Scientist: The starting design is a nanobody, numbered sequentially along its chain, against a DUF1871 domain-containing protein from Bacillota.

Target: MKYNKIEKIINDWDPINLFPYSPPDEYRTEIEKIYNSCDKVCDKEALGRLIYKVFVDEFGDDVFKFNVNKCVEIAGLILSEDTL

Starting design: QVQLVESGGGLVQAGGSLRLSCAASRRTFIARTIAWFRQAPGKEREFVAKINRIGLSTTYGDSVKGRFTISRDNAEYLVYLQMDSLKPEDTAVYYCAAGTDLDDDVGPEEYDYWGQGTQVTVSS

Here is the predicted structure of the unmutated complex.
């Protein structure tokens, strides 16, 4: 799983609606935690739960409003093998 | 854990200027409205200014309009209150506060996180 793909998918998603008013690397903390925590074993469901936990831990559930199912969908985009 | 910390208070002469800063933790700052309140001895806490979560909308209390300016630095998690043309009536403890979904509300009960306050004293 490549860091730059996690970065692109998370930044395009922009789940907290930060851009363009925050620096373009504002999600760096979340991206790093996802990248580092999934290096061992990570299927779509596990990656989705990891994404959910990372964002709720960092922003709180009063700010991060997506559910686990949305995070599993994002995980599917990260794990997809499309090369374009 | 320290969530909001005010600084920049002090003693200033009437007509002078002062800039307050509010340093926030990332979690307390991101996606939140940040406001300044003040409280003089024997008085209720008074709304001073707020800035929305992205920095595009500001609101001021009537007593400070035209003299005070609120701004935010989304990169450093800082909010400022520039206070110009200060008057003895501006003497108070100034607090910064953070909350979500506060576009319509100015009351202190709508804010979840509060700093410890910084004293501003304006001498005549």
């Amino acid at each position: 799983m490549k860091y730059n793909k996690i970065e692109k998918i998370i930044n395009d998603w922009d789940p907290i609606n930060l851009f363009p008013y925050s620096p373009p690397d504002e999600y760096r903390t979340e991206i790093e935690k996802i990248y580092n925590s999934c290096d061992k074993v990570c299927d779509k469901e596990a990656l989705g739960r990891l994404i959910y936990k990372v964002f709720v831990d960092e922003f709180g559930d009063d700010v991060f409003k997506f559910n686990v199912n949305k995070c599993v969908e994002i995980a599917g985009l990260i794990l997809s093998e499309d090369t374009l | 854990q320290v969530q909001l910390v005010e600084s920049g208070g002090g003693l200033v002469q009437a007509g002078g200027s002062l800039r307050l800063s509010c340093a926030a933790s990332r979690r307390t700052f991101i996606a939140r409205t940040i406001a300044w309140f003040r409280q003089a001895p024997g008085k209720e806490r008074e709304f001073v200014a707020k800035i929305n979560r992205i920095g595009l909308s500001t609101t001021y209390g009537d007593s400070v309009k035209g003299r005070f300016t609120i701004s935010r630095d989304n990169a450093e998690y800082l909010v400022y209150l520039q206070m110009d043309s200060l008057k003895p009536e501006d003497t108070a403890v100034y607090y910064c506060a953070a909350g979500t979904d506060l576009d319509d509300d100015v009351g202190p009960e709508e804010y979840d996180y509060w700093g410890q306050g910084t004293q501003v004293t304006v001498s005549s």

How does it sit?

Colleague: Every structure and effect here is predicted, with no binding measurements involved. In CDR1, Arg26 forms salt bridges with the target's helical Glu26, Glu30 and Glu58, hydrogen-bonds to the Glu26 backbone and rests on Phe59. The binder's Ile30 lies against target Leu18, Glu26 and Phe59, while its Arg32 pairs with target Asp62. CDR2 meets the target loop carrying Ile16, Asn17 and Tyr21.

Scientist: Is p.Arg26Lys something I'd regret ordering?

Colleague: Probably; predicted binding gets worse. Lysine keeps the other contacts but loses the salt bridge to target Glu58. Arginine's broad guanidinium group likely spans this acidic cluster better than a compact amine.

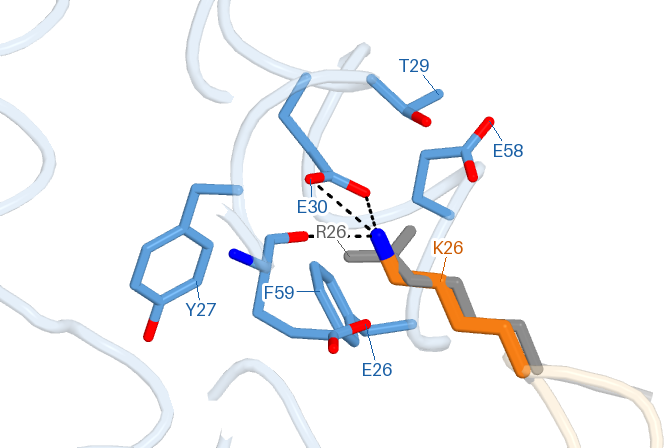
The p.Arg26Lys mutation near target Glu26, Glu30 and Glu58, with the old side chain gray, the new one orange and target residues blue. Dashes in these pictures mark polar contacts in a single prediction; some don't hold up in repeat predictions, and the text doesn't count them.

Scientist: Will the target be bound less tightly after p.Arg26Lys + p.Arg32Ser?

Colleague: Yes, far less tightly in the prediction, with no reliable placement. Since Lys26 alone costs less, Arg32 seems to matter too; serine cannot replace its salt bridge to target Asp62.

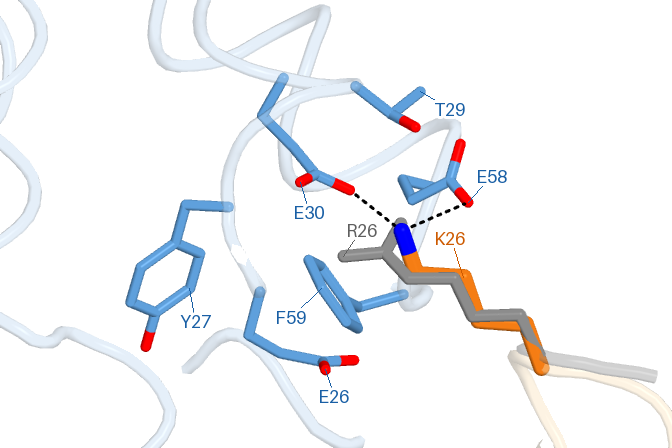
The p.Arg26Lys mutation among target Glu26, Glu30, Glu58 and Phe59.

Scientist: Might p.Ala31Gly + p.Ile54Val be expected to bind more poorly?

Colleague: No; it is predicted to bind better and becomes the parent. In CDR1, Ala31 rests on target Val63, whereas glycine only grazes Val63 and Ile16, and the binder's Arg32 now settles against Val63. In CDR2, valine keeps isoleucine's contact with target Tyr21. Glycine may let the loop sit closer, though neither mutation is tested alone.

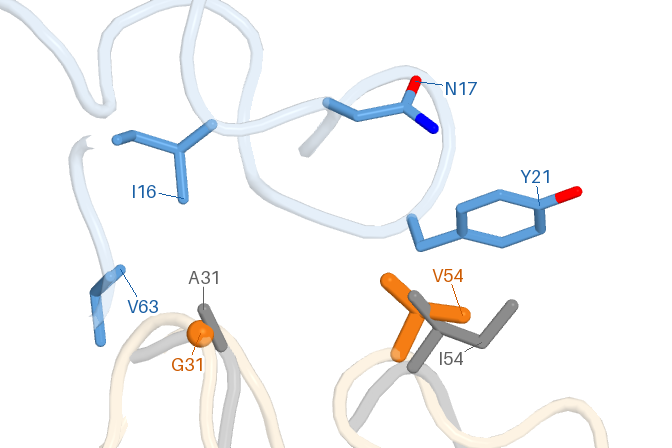
The p.Ala31Gly and p.Ile54Val mutations with target Ile16, Asn17, Tyr21 and Val63.

Scientist: Does p.Val54Ile + p.Ser57Thr bind better or worse than the parent?

Colleague: Neither; predicted binding is about the same, so the parent stays. Both branched side chains at 54 meet target Tyr21, and neither residue at 57 holds a lasting contact. That hints that Gly31 supplies the earlier gain.

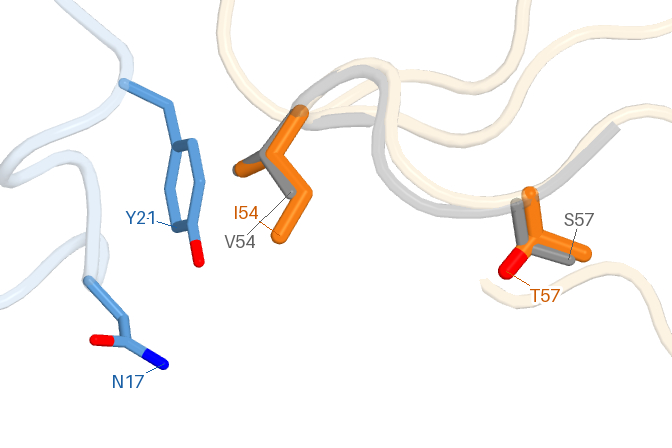
The p.Val54Ile and p.Ser57Thr mutations with target Asn17 and Tyr21.

Scientist: Would p.Ile30Pro + p.Thr100Leu make the binder better?

Colleague: Probably not; it is predicted to be far worse. Proline keeps target Leu18 and Phe59 but loses Glu26, and may strain CDR1. In CDR3, Thr100 only brushes target Asp62, while leucine presses a nonpolar group against that charge. Either could be responsible.

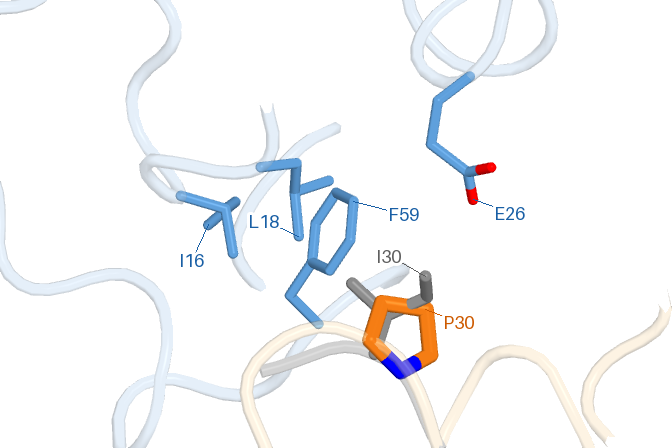
The p.Ile30Pro mutation with target Ile16, Leu18, Glu26 and Phe59.

Scientist: Would I regret ordering p.Arg27Met + p.Ile30Asn?

Colleague: Probably; computed binding drops sharply. In CDR1, Arg27 lies on target Phe59, but methionine just skims Glu58 and removes a positive charge near an acidic surface. Asn30 gains a hydrogen bond to target Glu26, yet sets a polar amide against Leu18 and Phe59, which probably prefer isoleucine's hydrocarbon.

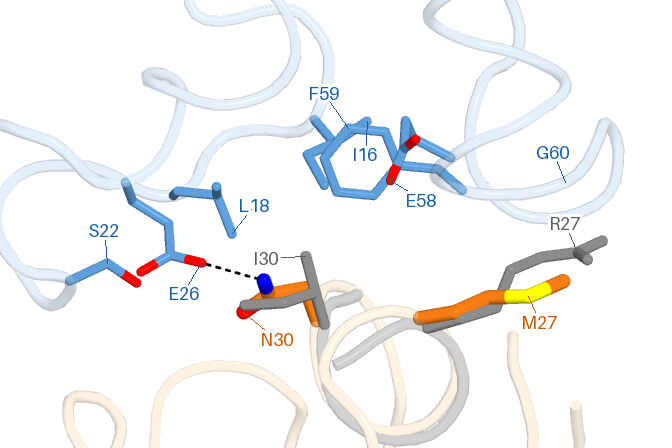
The p.Arg27Met and p.Ile30Asn mutations near target Leu18, Glu26, Glu58 and Phe59.

Scientist: Will binding be looser after p.Ile30Val + p.Arg53Lys?

Colleague: No, it is predicted to be tighter, and this becomes the parent. Valine keeps the nonpolar contact with target Leu18 and Phe59, though not Glu26 here. In CDR2, Lys53 retains arginine's hydrogen bond to the target's Ile16 backbone but lets go of Asn17. These lost contacts don't explain the gain.

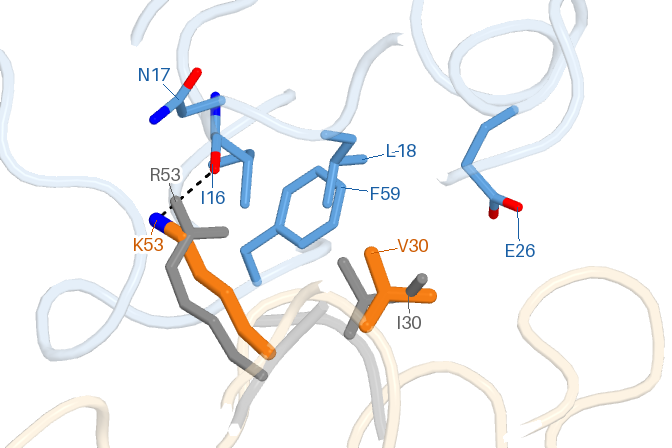
The p.Ile30Val and p.Arg53Lys mutations with target Ile16, Asn17, Leu18, Glu26 and Phe59.

Scientist: Might p.Leu56Arg + p.Thr100Tyr bind more poorly?

Colleague: Yes, much poorer binding is expected. In CDR2, arginine keeps leucine's contact with target Tyr21 and adds a hydrogen bond. Thr100 sits against target Asp62 in this parent, while tyrosine lies on Lys65 instead. Both designs that enlarge position 100 fare badly, so room may be limited, but each carries another mutation.

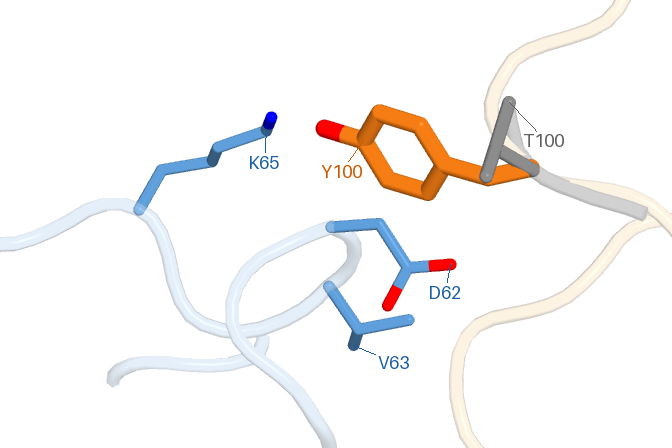
The p.Thr100Tyr mutation with target Asp62, Val63 and Lys65.

Scientist: I'm weighing p.Arg27Lys + p.Gly31Pro. Better or worse than the parent?

Colleague: Far worse, by prediction. Lys27 gives up target Phe59 and only brushes Asp57 and Glu58. Pro31 presses on target Phe59 and Val63, where glycine makes only glancing contact. The binder's Arg26, Arg32 and framework Tyr77 also lose their packing on Phe59, Val63 and Glu26 respectively, suggesting that CDR1 is displaced.

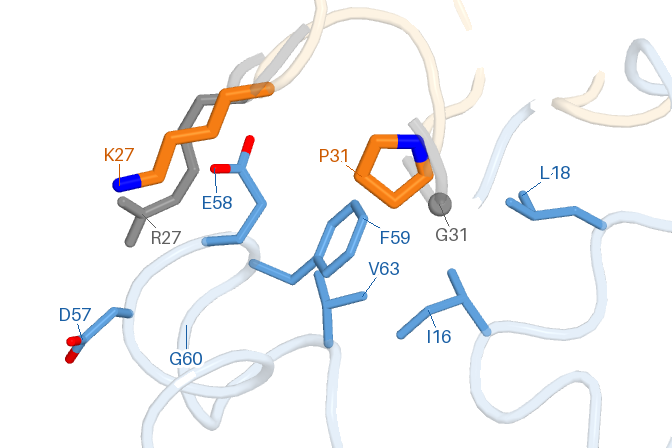
The p.Arg27Lys and p.Gly31Pro mutations near target Asp57, Glu58, Phe59 and Val63.

Scientist: Would p.Arg26Lys + p.Val30Glu improve the binder?

Colleague: Probably not; it looks far worse in the model, which finds no convincing binding arrangement. Lys26 is already costly alone, and glutamate would put a negative charge against the target's nonpolar Leu18 and Phe59, close to its acidic Glu26.

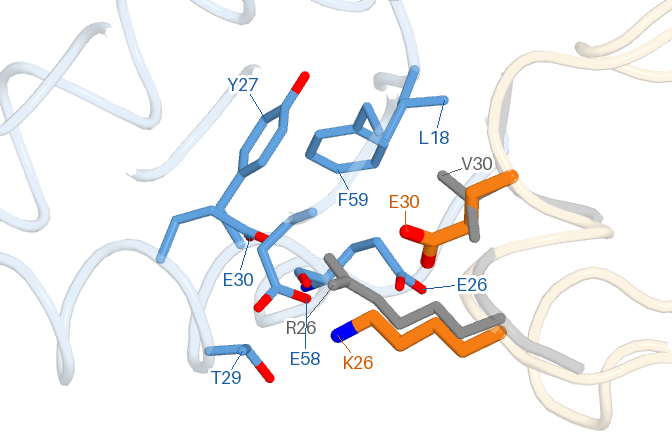
The p.Arg26Lys and p.Val30Glu mutations laid onto the parent's pose, near target Leu18, Glu26, Glu30 and Phe59.

Scientist: Is p.Arg26Gln + p.Gly31Ala an order I'd regret?

Colleague: Probably; predicted binding falls steeply, and the placement becomes uncertain. Neutral glutamine cannot form arginine's salt bridges with the target's glutamates. That seems the likelier cause, since the starting design accommodates Ala31 against target Val63.

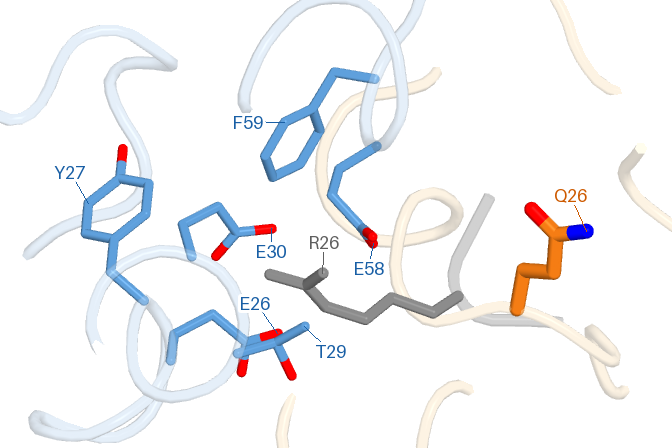
The p.Arg26Gln mutation among target Glu26, Glu30, Glu58 and Phe59.

Scientist: Will the target be held less tightly after p.Tyr111Phe?

Colleague: No, about equally tightly in the prediction, so the parent stays. This CDR3 position has no stable target contact with or without its hydroxyl. The binder's Arg32 gains a hydrogen bond to the target's Phe59 backbone, without evident benefit.

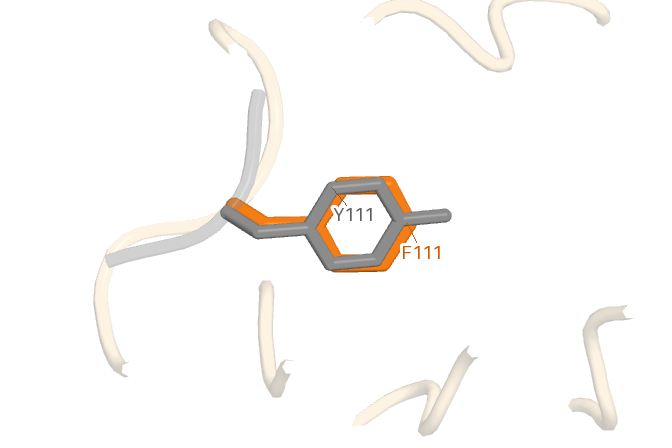
The p.Tyr111Phe mutation, with no target residue close enough to be drawn.

Scientist: Should I expect poorer binding from p.Arg27Tyr + p.Gly31Lys?

Colleague: Yes, it is predicted to be far poorer, with no dependable fit. Tyrosine removes the charged side chain lying on target Phe59. Lysine may be too bulky where glycine tucks beside target Ile16, Leu18 and Val63.

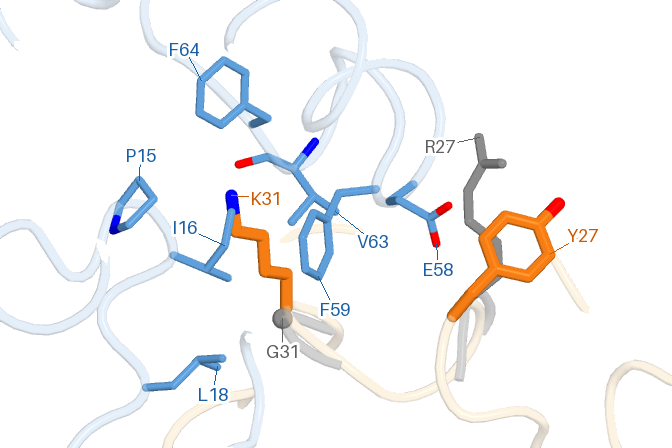
The p.Arg27Tyr and p.Gly31Lys mutations laid onto the parent's pose, near target Ile16, Leu18, Phe59 and Val63.

Scientist: Does p.Asn52Asp bind better or worse than the parent?

Colleague: Better, according to the prediction, and it becomes the parent. Neither residue at this CDR2 position makes a steady target contact. The binder's Arg32 gains the hydrogen bond to the target's Phe59 backbone, but that also appears with p.Tyr111Phe, so contacts leave the gain unexplained. Aspartate might steady the binder's own loops.

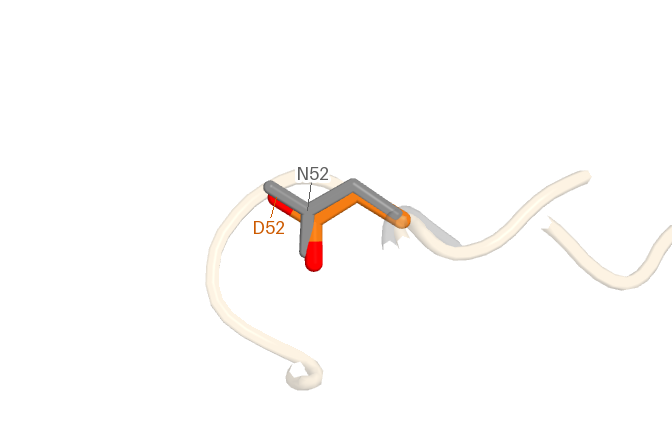
The p.Asn52Asp mutation, with no target residue near enough to be shown.

Scientist: Would p.Arg26Asn + p.Val30Leu make a better binder?

Colleague: Probably not; modelled binding is far worse, and no clear docking emerges. Asparagine is short and uncharged, poorly suited to bridging the target's glutamates. Leucine stays nonpolar but may fit differently from valine against target Leu18, Glu26 and Phe59.

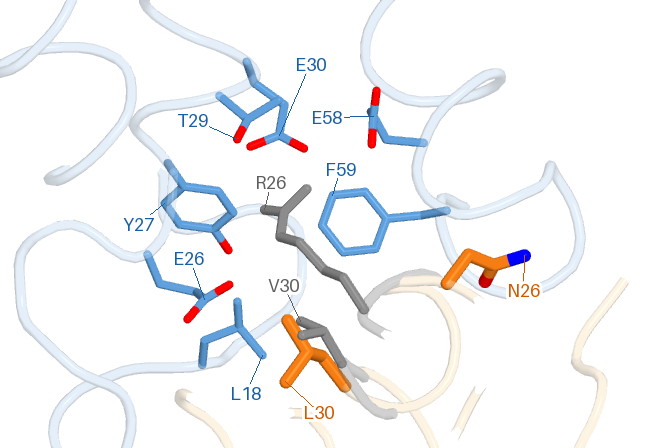
The p.Arg26Asn and p.Val30Leu mutations near target Leu18, Glu26, Glu30, Glu58 and Phe59.

Scientist: Would I regret p.Arg26Tyr + p.Asp112Leu?

Colleague: Probably; predicted binding is much weaker, with no trustworthy placement. In CDR3, leucine removes a negative charge near target Asp62, which could help in principle. But tyrosine cannot supply Arg26's salt bridges, and that loss may mask any benefit.

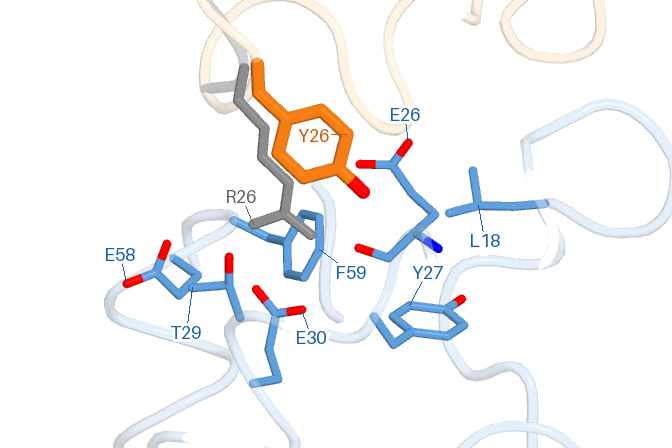
The p.Arg26Tyr mutation laid onto the parent's pose, near target Glu26, Glu30, Glu58 and Phe59.

Scientist: Which design is best overall?

Colleague: The one carrying p.Ile30Val + p.Ala31Gly + p.Asn52Asp + p.Arg53Lys + p.Ile54Val. It is predicted to bind far better than the start, with a confidently modelled interface.

Final design: QVQLVESGGGLVQAGGSLRLSCAASRRTFVGRTIAWFRQAPGKEREFVAKIDKVGLSTTYGDSVKGRFTISRDNAEYLVYLQMDSLKPEDTAVYYCAAGTDLDDDVGPEEYDYWGQGTQVTVSS

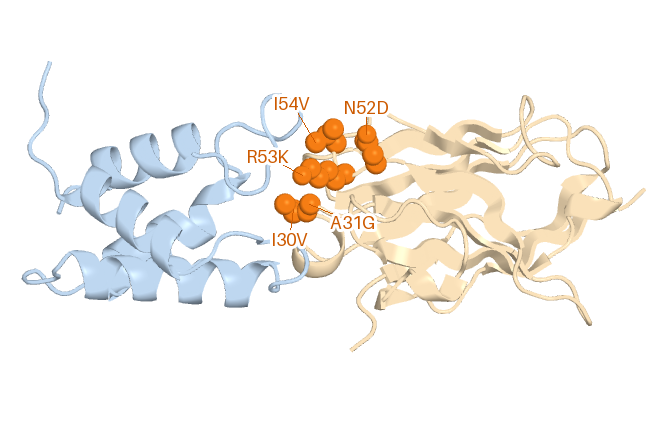
The final complex, with the target pale blue, the binder pale orange and side chains that differ from the start as orange spheres.

Scientist: What does this target want from a binder?

Colleague: The predictions favor arginines in CDR1: Arg26 for the target's Glu26, Glu30 and Glu58, Arg27 for its Phe59 and Asp57 backbone, and Arg32 for its Asp62 and Val63. Between them, they favor a compact nonpolar residue at 30, facing target Leu18 and Phe59, and glycine at 31.

In CDR2, the favored design has Asp52, Lys53 reaching the target's Ile16 backbone, and nonpolar residues at 54 and 56 on target Tyr21. Its framework Asn74 and Tyr77 hydrogen-bond to the target's Tyr21 backbone and Glu26 respectively.

Above all, the predictions argue against replacing Arg26, even with lysine. With less certainty, because those mutations come in pairs, they also disfavor replacing Arg27 or Arg32, polar residues at 30, proline at 30 or 31, and bulk at 31 or 100.